# Side-chain choices in an antibody against an NADH dehydrogenase assembly factor

An exposed valine on a helix marks this binding site, a hydrophobic spot about one turn from a pair of glutamates. It belongs to our target, NADH dehydrogenase [ubiquinone] 1 alpha subcomplex assembly factor 3 from Glomeromycetes.

Target sequence: MASAFHNMFDDSATRSVTLVKQIRDDGFLLSSNVRLFGPVILLNGDVFLWDVPQNSKLSDEWNVDFMKIFEVIVPKPELLIVGTGKSIVPIAPKIRQYIHKLGMQIEILDTKNASSTFNVLTEEGRRVAAALLPLKPTSARTGKAL

Starting antibody Fv: VH: QVQLQESGPGLVKPSETLSLTCTVSGFSDSIYGDHWVRQAPGKGLEWLGVIVLDDYTHYNTPFTSRLTISVDTSKNQFSLKLSSVTAADTAVYYCARLQGRRGLHWGQGTLVTVSS VL: EIVLTQSPDFQSVTPKEKVTITCRASQSKYQVFHWYQQKPDQSPKLLIKHATELASGIPSRFSGSGSGTDFTLTINSLEAEDAATYYCQQTYGGPITFGQGTKLEIK

The two are predicted to dock like this:
């Protein structure tokens, strides 16, 4: 009796999920068939355009203000996966500290690895968010190359 | 309700390439991880590799030089090629797809024997 | 790369008794953890998802516990049909690791 109700509640309680379907040079195609240009945040089944610096010196250019959405979001994800573009690029230690203070873990990967990790963990039911740079610097405001 | 079915030759000669195809039904688009796992007779499960996003692959370390996993989305298929096989590659080969909250969904497995 | 080590490798058990199988991960990360049962000539079958959640159609005599690096599968009154090999499994974003397996036999 209990196991039948457990399975039914688990399956019927799933939220709509948004996954990365394709990674393009200038952005992303999502599982909803929405195409986005520039950096994105995937969070709680929603997608947000993310207007951040995209150069090779993210440790100098990024500050905690670019991560403020995670301070106010409810429920908070357990893990933030950051995709830094074509290759792994270091981020400022203060950003990692800020995310940890919010009770979250953070992982820094190249964008392809970050996208695949996000998809796998999301499909396994883990509460994760992704903050992804495209493979080539692209304006989140205009969709054009930077 | 995904269904996976392995197909390919059951006998492969040493030094040749083992080639298998997994046909998937009951799924919409594949954004999921598609895996190959094998099990030598009397042995445990051995993960071979995965393909995600149609082109991102990760192979188990012993197989990085011999293994290729690819996908054909138009046929809802993904494939395994393992080159330069020996008797040690004799195993039941399973394809599996990651299906959220339900873990891996497995095919029935197909025995591949490497013998002269 | 995370290595999973199961214990014991083999156990012969009297029906109706309690069985405990352990799995230790070489490190704790954000990985997802499952238990599988495999009977001869069959594909593996999911028993426990997310370390503690009973999978659909699995009898309540099975349970899972643990977190971090130490995980346990418990069978609380072994039935004859539970003779099988049991595997723990983890993933953290593509790569999968299986434990070496634990074979249970009925006395």

The valine is V120, and the glutamates are E123 and E124. Target residues carry no prefix, while H: and L: mark the binder's heavy and light chains, each numbered sequentially. All structures and changes in binding are computed, and none is confirmed by experiment. Each step mutates the incumbent, the best design so far.

## Step 1: L:V32K

Under L:V32K, predicted binding is far worse. In CDR-L1, L:V32 rests against E124 and R126. The lysine variant cannot be placed reliably on the target, so we can only infer that a long, positive side chain fits poorly beside R126.

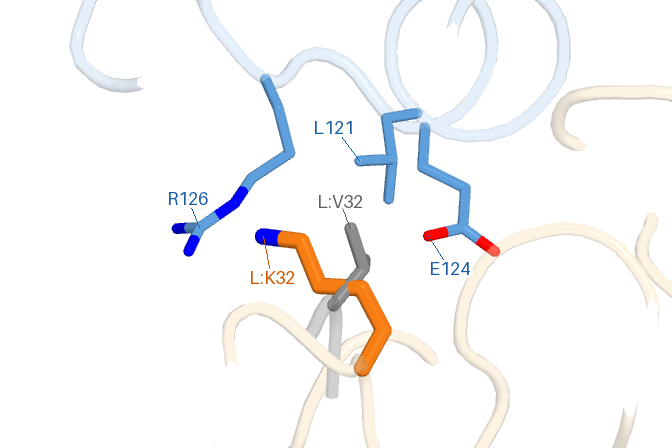
L:V32K near L121, E124 and R126, with the old side chain gray, the new one orange and target residues blue. Here and below, any dashes link polar atoms that lie close in one sampled model; the text counts only contacts that most of the models share.

## Step 2: L:H50R

One would expect the L:H50R variant to bind more tightly than the incumbent. The CDR-L2 histidine hydrogen-bonds to the backbone of E124, whereas arginine only grazes that residue. Elsewhere, H:Y32 gains a hydrogen bond to E123. Positive charge near the glutamates may help, although no salt bridge appears. L:H50R is carried forward.

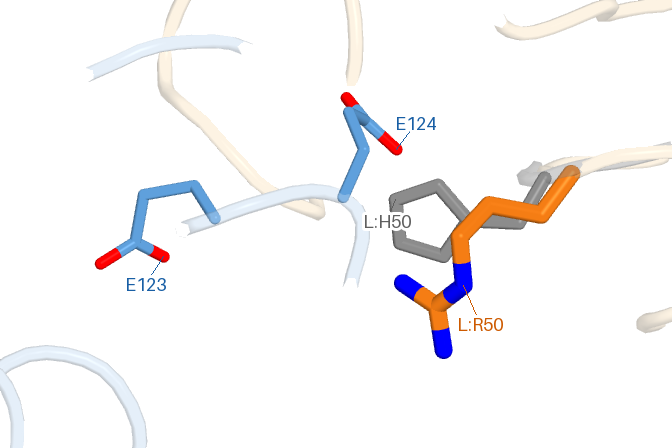
L:H50R beside target residues E123 and E124.

## Step 3: L:Y30Q

The model suggests that L:Y30Q leaves affinity far lower than before. This CDR-L1 tyrosine lies against L79 and makes a backbone hydrogen bond to R126. With glutamine, no dependable complex emerges. A flexible, polar amide may be a poor partner for L79.

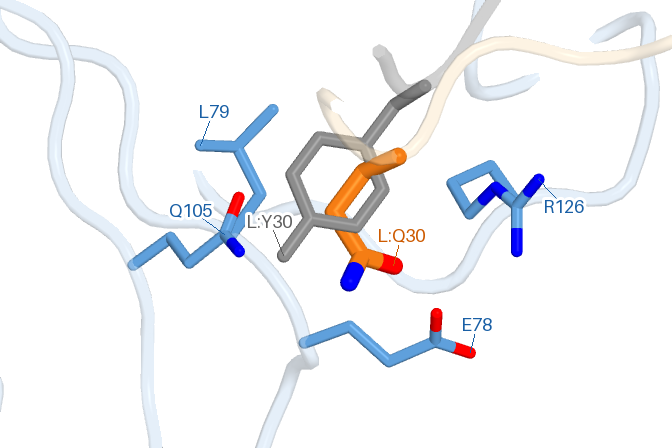
L:Y30Q with target residues E78, L79, Q105 and R126.

## Step 4: H:Y56T/L:Q31W

In predicted binding, H:Y56T/L:Q31W is far inferior to the incumbent. Beforehand, H:Y56 in CDR-H2 contacts K112 and N113, and L:Q31 in CDR-L1 makes a backbone hydrogen bond to R126. The double mutant's placement is uncertain, and we cannot assign the loss to either mutation.

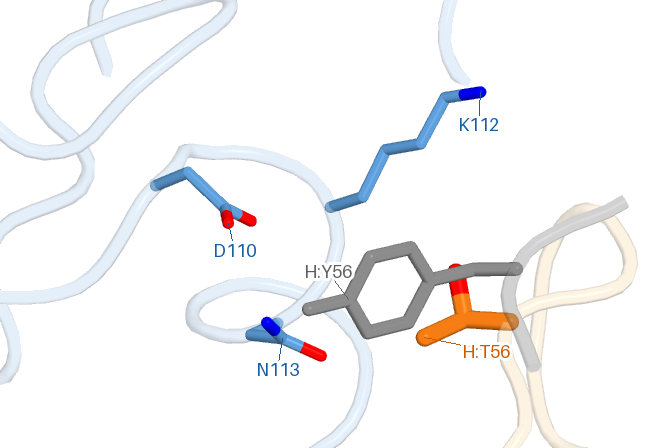
H:Y56T with target residues D110, K112 and N113.

## Step 5: H:L53F

Under H:L53F, modelled binding is better. Leucine at this CDR-H2 position touches K21 and I23. Phenylalanine keeps both and also reaches V20, S115 and S116, while L:Y30 gains packing against R126. The broad ring probably fills the space between the target's strand and helix more completely. H:L53F joins the incumbent.

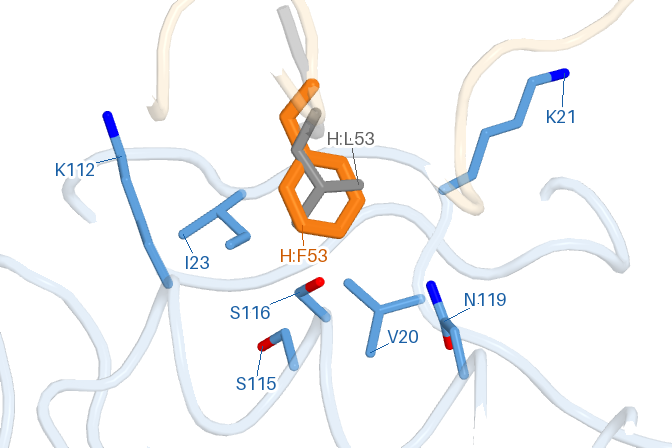
H:L53F among target residues V20, K21, I23, S115 and S116.

## Step 6: H:R101H/L:G93W

We expect H:R101H/L:G93W to bind much more weakly than the incumbent. In CDR-H3, H:R101 forms a salt bridge with D10 and leans on E123; histidine loses the bridge and scarcely reaches E123. In CDR-L3, tryptophan replaces a glycine that makes little contact and meets E107, L109 and T117, while L:K29 gains a salt bridge with E107. Despite these additions, either mutation could be responsible.

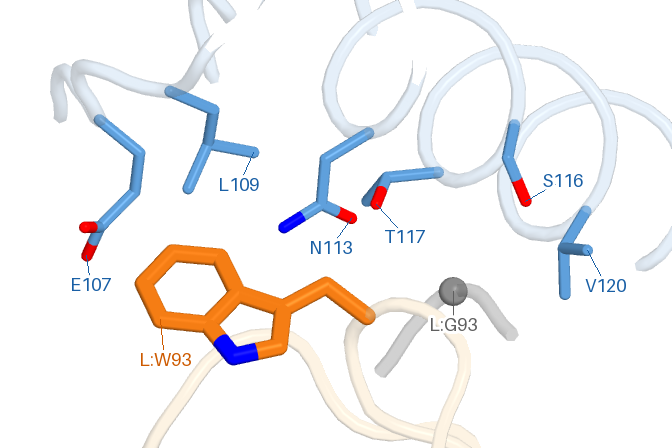
L:G93W with target residues E107, L109 and T117.

## Step 7: H:G100Y

The model suggests that H:G100Y lowers affinity. This CDR-H3 glycine only skims E123 and E124. Tyrosine lies against E123, and both it and H:R101 make backbone hydrogen bonds to that glutamate, but H:Y32 loses its own bond there. The loop may depend on glycine's small size or flexibility.

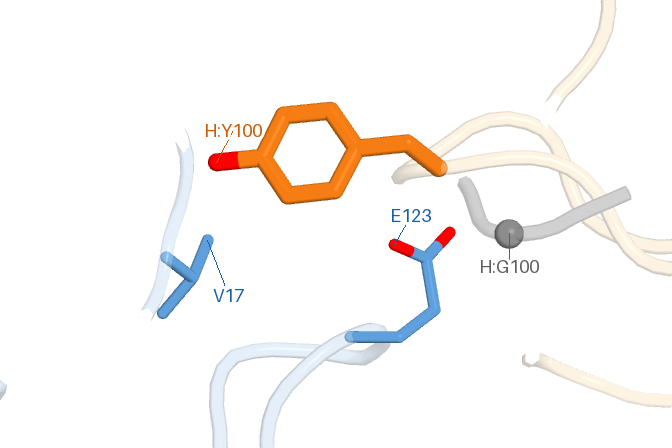
H:G100Y near target residues V17 and E123.

## Step 8: L:G93Y

L:G93Y is predicted to make the binder inferior to the incumbent. Glycine lightly brushes S116, T117, V120 and L121, whereas tyrosine presses against L109, N113 and T117. The added contacts do not explain the loss. Both variants with an aromatic ring here fare poorly, suggesting that bulk is hard to accommodate.

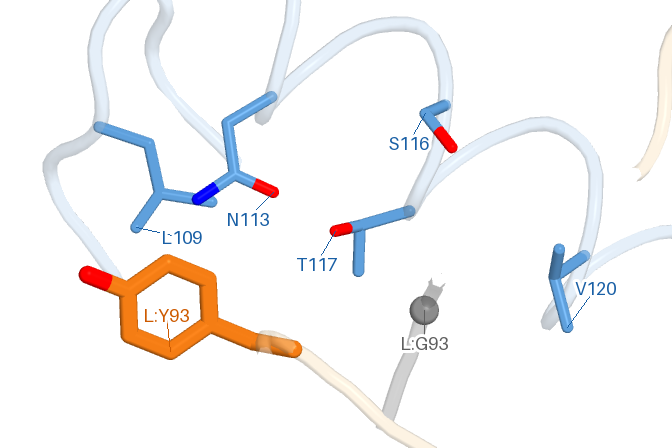
L:G93Y with target residues L109, N113 and T117.

## Step 9: H:R101I

Under H:R101I, computed binding is far worse. Isoleucine touches E124 but gives up arginine's salt bridge with D10 and its packing against E123. Histidine loses the same bridge in step 6, so these acidic surroundings plausibly favor a long, positive side chain.

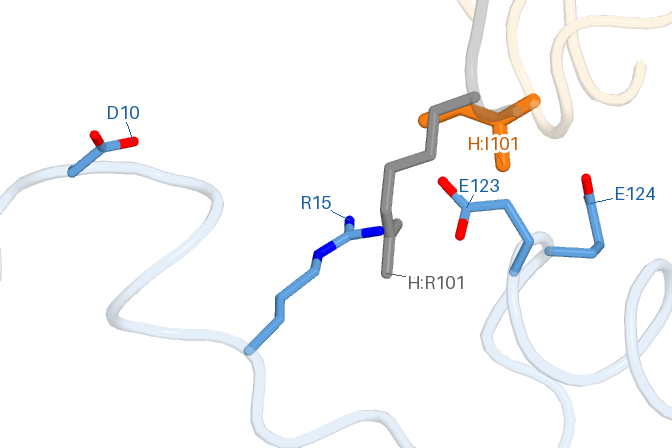
H:R101I with target residues D10, R15, E123 and E124.

## Step 10: H:Y32L

One would expect H:Y32L to tighten binding. The CDR-H1 tyrosine contacts L19, N119, V120 and E123, and hydrogen-bonds to the last. Leucine loses L19 and the hydrogen bond but keeps the helix contacts, while H:Y56 gains a hydrogen bond to D110. A smaller hydrophobic residue may let the heavy chain seat better. H:Y32L is kept.

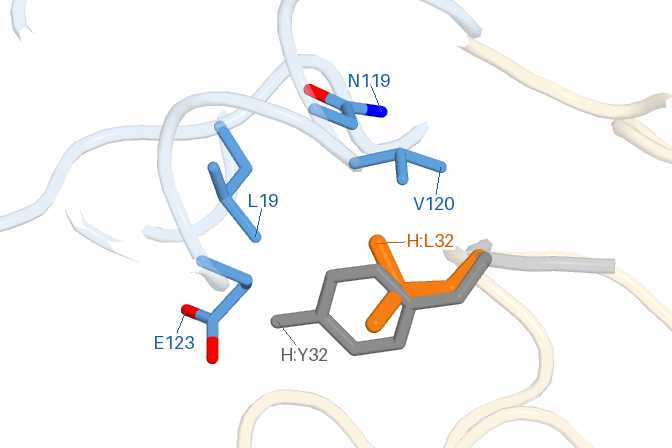
H:Y32L beside target residues L19, N119, V120 and E123.

## Step 11: H:Y56R

The model puts affinity far lower after H:Y56R. Tyrosine hydrogen-bonds to D110 and rests on K112 and N113. Arginine forms a salt bridge with D110 but brings its charge close to K112. The salt bridge from H:D55 to K112 disappears, as does the contact of H:I31 with K21. Repulsion and these losses probably outweigh the new pairing.

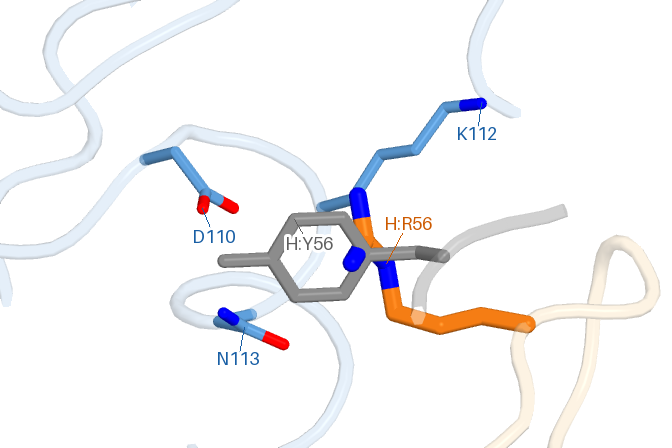
H:Y56R with target residues D110, K112 and N113.

## Step 12: H:F53R

In modelled binding, H:F53R falls far below the incumbent. Of the ring's partners, arginine retains only K21. H:I31 and H:D55 gain backbone hydrogen bonds, but H:D55 loses its salt bridge and H:Y56 its bond to D110. A charged group seems ill suited to the patch around V20 and I23.

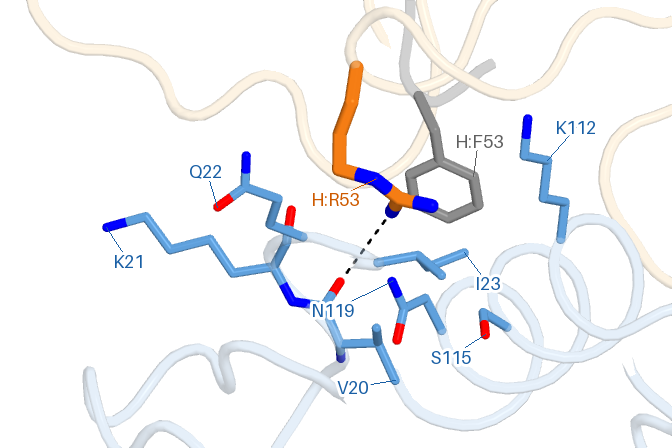
H:F53R among target residues V20, K21, I23 and K112.

## Step 13: L:G94Q

Under L:G94Q, predicted binding is essentially unaffected. This CDR-L3 glycine hardly meets S116, while glutamine packs against it and adds a hydrogen bond. Losses elsewhere may cancel the gain: H:Y56 no longer bonds to D110, and L:Y30 and L:Y92 lose packing against R126 and T117, respectively. The incumbent keeps its glycine.

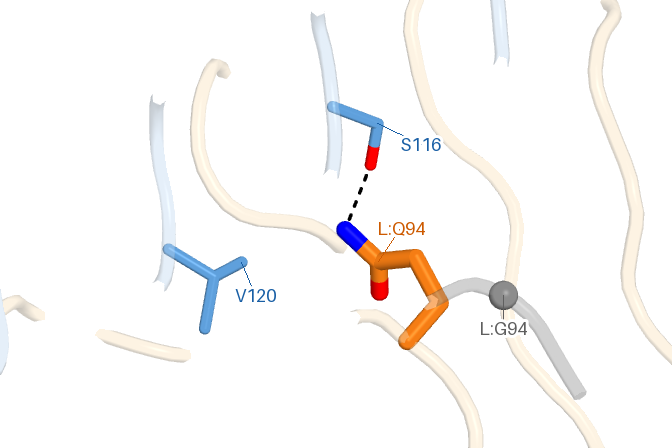
L:G94Q near target residues S116 and V120.

## Step 14: L:T91R

We expect the L:T91R variant to bind about as tightly as the incumbent. Arginine exchanges this CDR-L3 threonine's faint contact with V120 for a salt bridge with E124. The cost of stripping water from both charges may offset their attraction. The mutation is not retained.

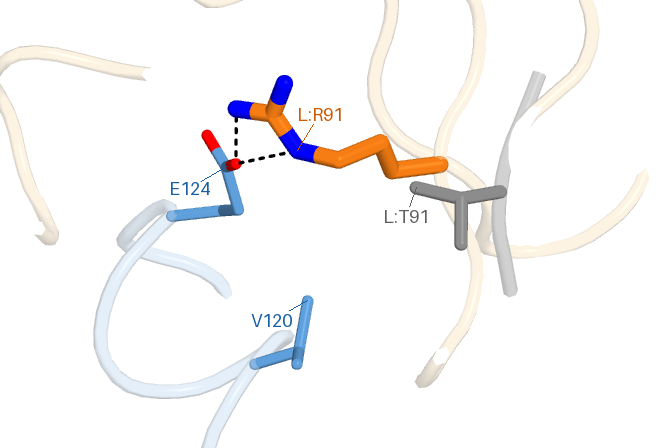
L:T91R beside target residues V120 and E124.

## Step 15: L:Y30T/L:T91I

The model suggests that L:Y30T/L:T91I raises affinity. L:T30 gives up tyrosine's contacts with E78 and Q105 but keeps L79 and R126, including the backbone hydrogen bond. L:I91 now sits against V120, a natural hydrophobic pairing. Hydrogen bonds also appear from H:H58 to N113 and from L:Y92 to E107.

Neither mutation is tested alone, so the credit belongs to the pair, and both are carried forward. Despite step 3, a ring at L:30 appears dispensable in this setting.

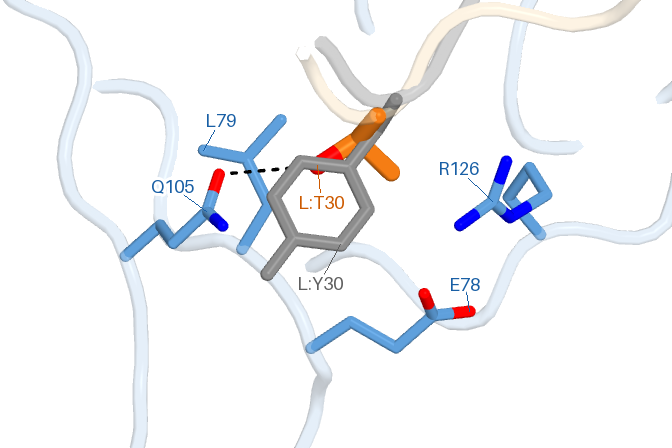
L:Y30T with target residues E78, L79, Q105 and R126.

## Step 16: H:F53M

H:F53M is predicted to leave the binder inferior to the incumbent. Methionine keeps V20, S115 and S116 but loses K21 and I23, and H:Y56 loses both its hydrogen bond and its packing with D110. Taken with the leucine and arginine variants, this suggests that the patch rewards a broad, rigid hydrophobic surface. Phenylalanine stays.

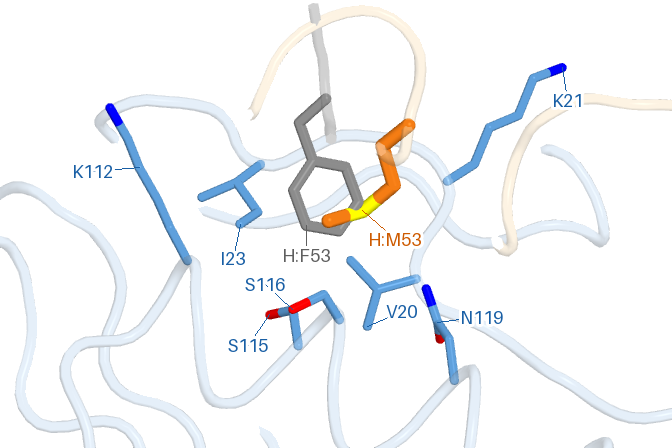
H:F53M among target residues V20, K21, I23, S115 and S116.

## What the target wants from a binder

The best design carries H:Y32L/H:L53F/L:Y30T/L:H50R/L:T91I. It is predicted to bind far better than the start, with a confidently modelled interface.

Final sequence: VH: QVQLQESGPGLVKPSETLSLTCTVSGFSDSILGDHWVRQAPGKGLEWLGVIVFDDYTHYNTPFTSRLTISVDTSKNQFSLKLSSVTAADTAVYYCARLQGRRGLHWGQGTLVTVSS VL: EIVLTQSPDFQSVTPKEKVTITCRASQSKTQVFHWYQQKPDQSPKLLIKRATELASGIPSRFSGSGSGTDFTLTINSLEAEDAATYYCQQIYGGPITFGQGTKLEIK

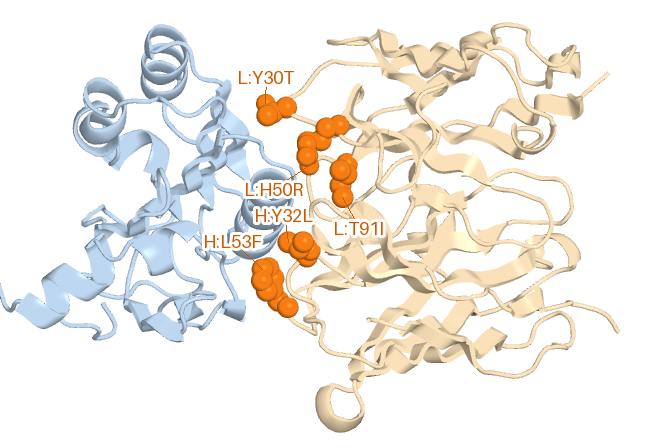
The final complex, with the target pale blue, the binder pale orange and side chains that differ from the start as orange spheres.

The predictions favor medium-sized hydrophobic residues around V120, supplied by H:L32, H:L98 and L:I91, and an aromatic ring at H:53 spanning V20, K21, I23, S115 and S116. Nearby, acidic H:D55 pairs with K112, and H:Y56 offers D110 an uncharged hydrogen-bonding partner.

On the light chain, compact L:T30 and L:V32 rest against R126, L:H34 hydrogen-bonds to E124, and L:Y92 covers L79, T117 and L121 while bonding to E107. Arginine is favored at L:50 and H:101, perhaps for its charge, although neither is a clear contact in the final complex.

The predictions argue against positive charge at L:32, H:53 or H:56, glutamine at L:30, and large rings in place of H:G100 or L:G93. An added salt bridge or hydrogen bond does not by itself improve predicted binding, so weigh each against the packing and pairings it displaces.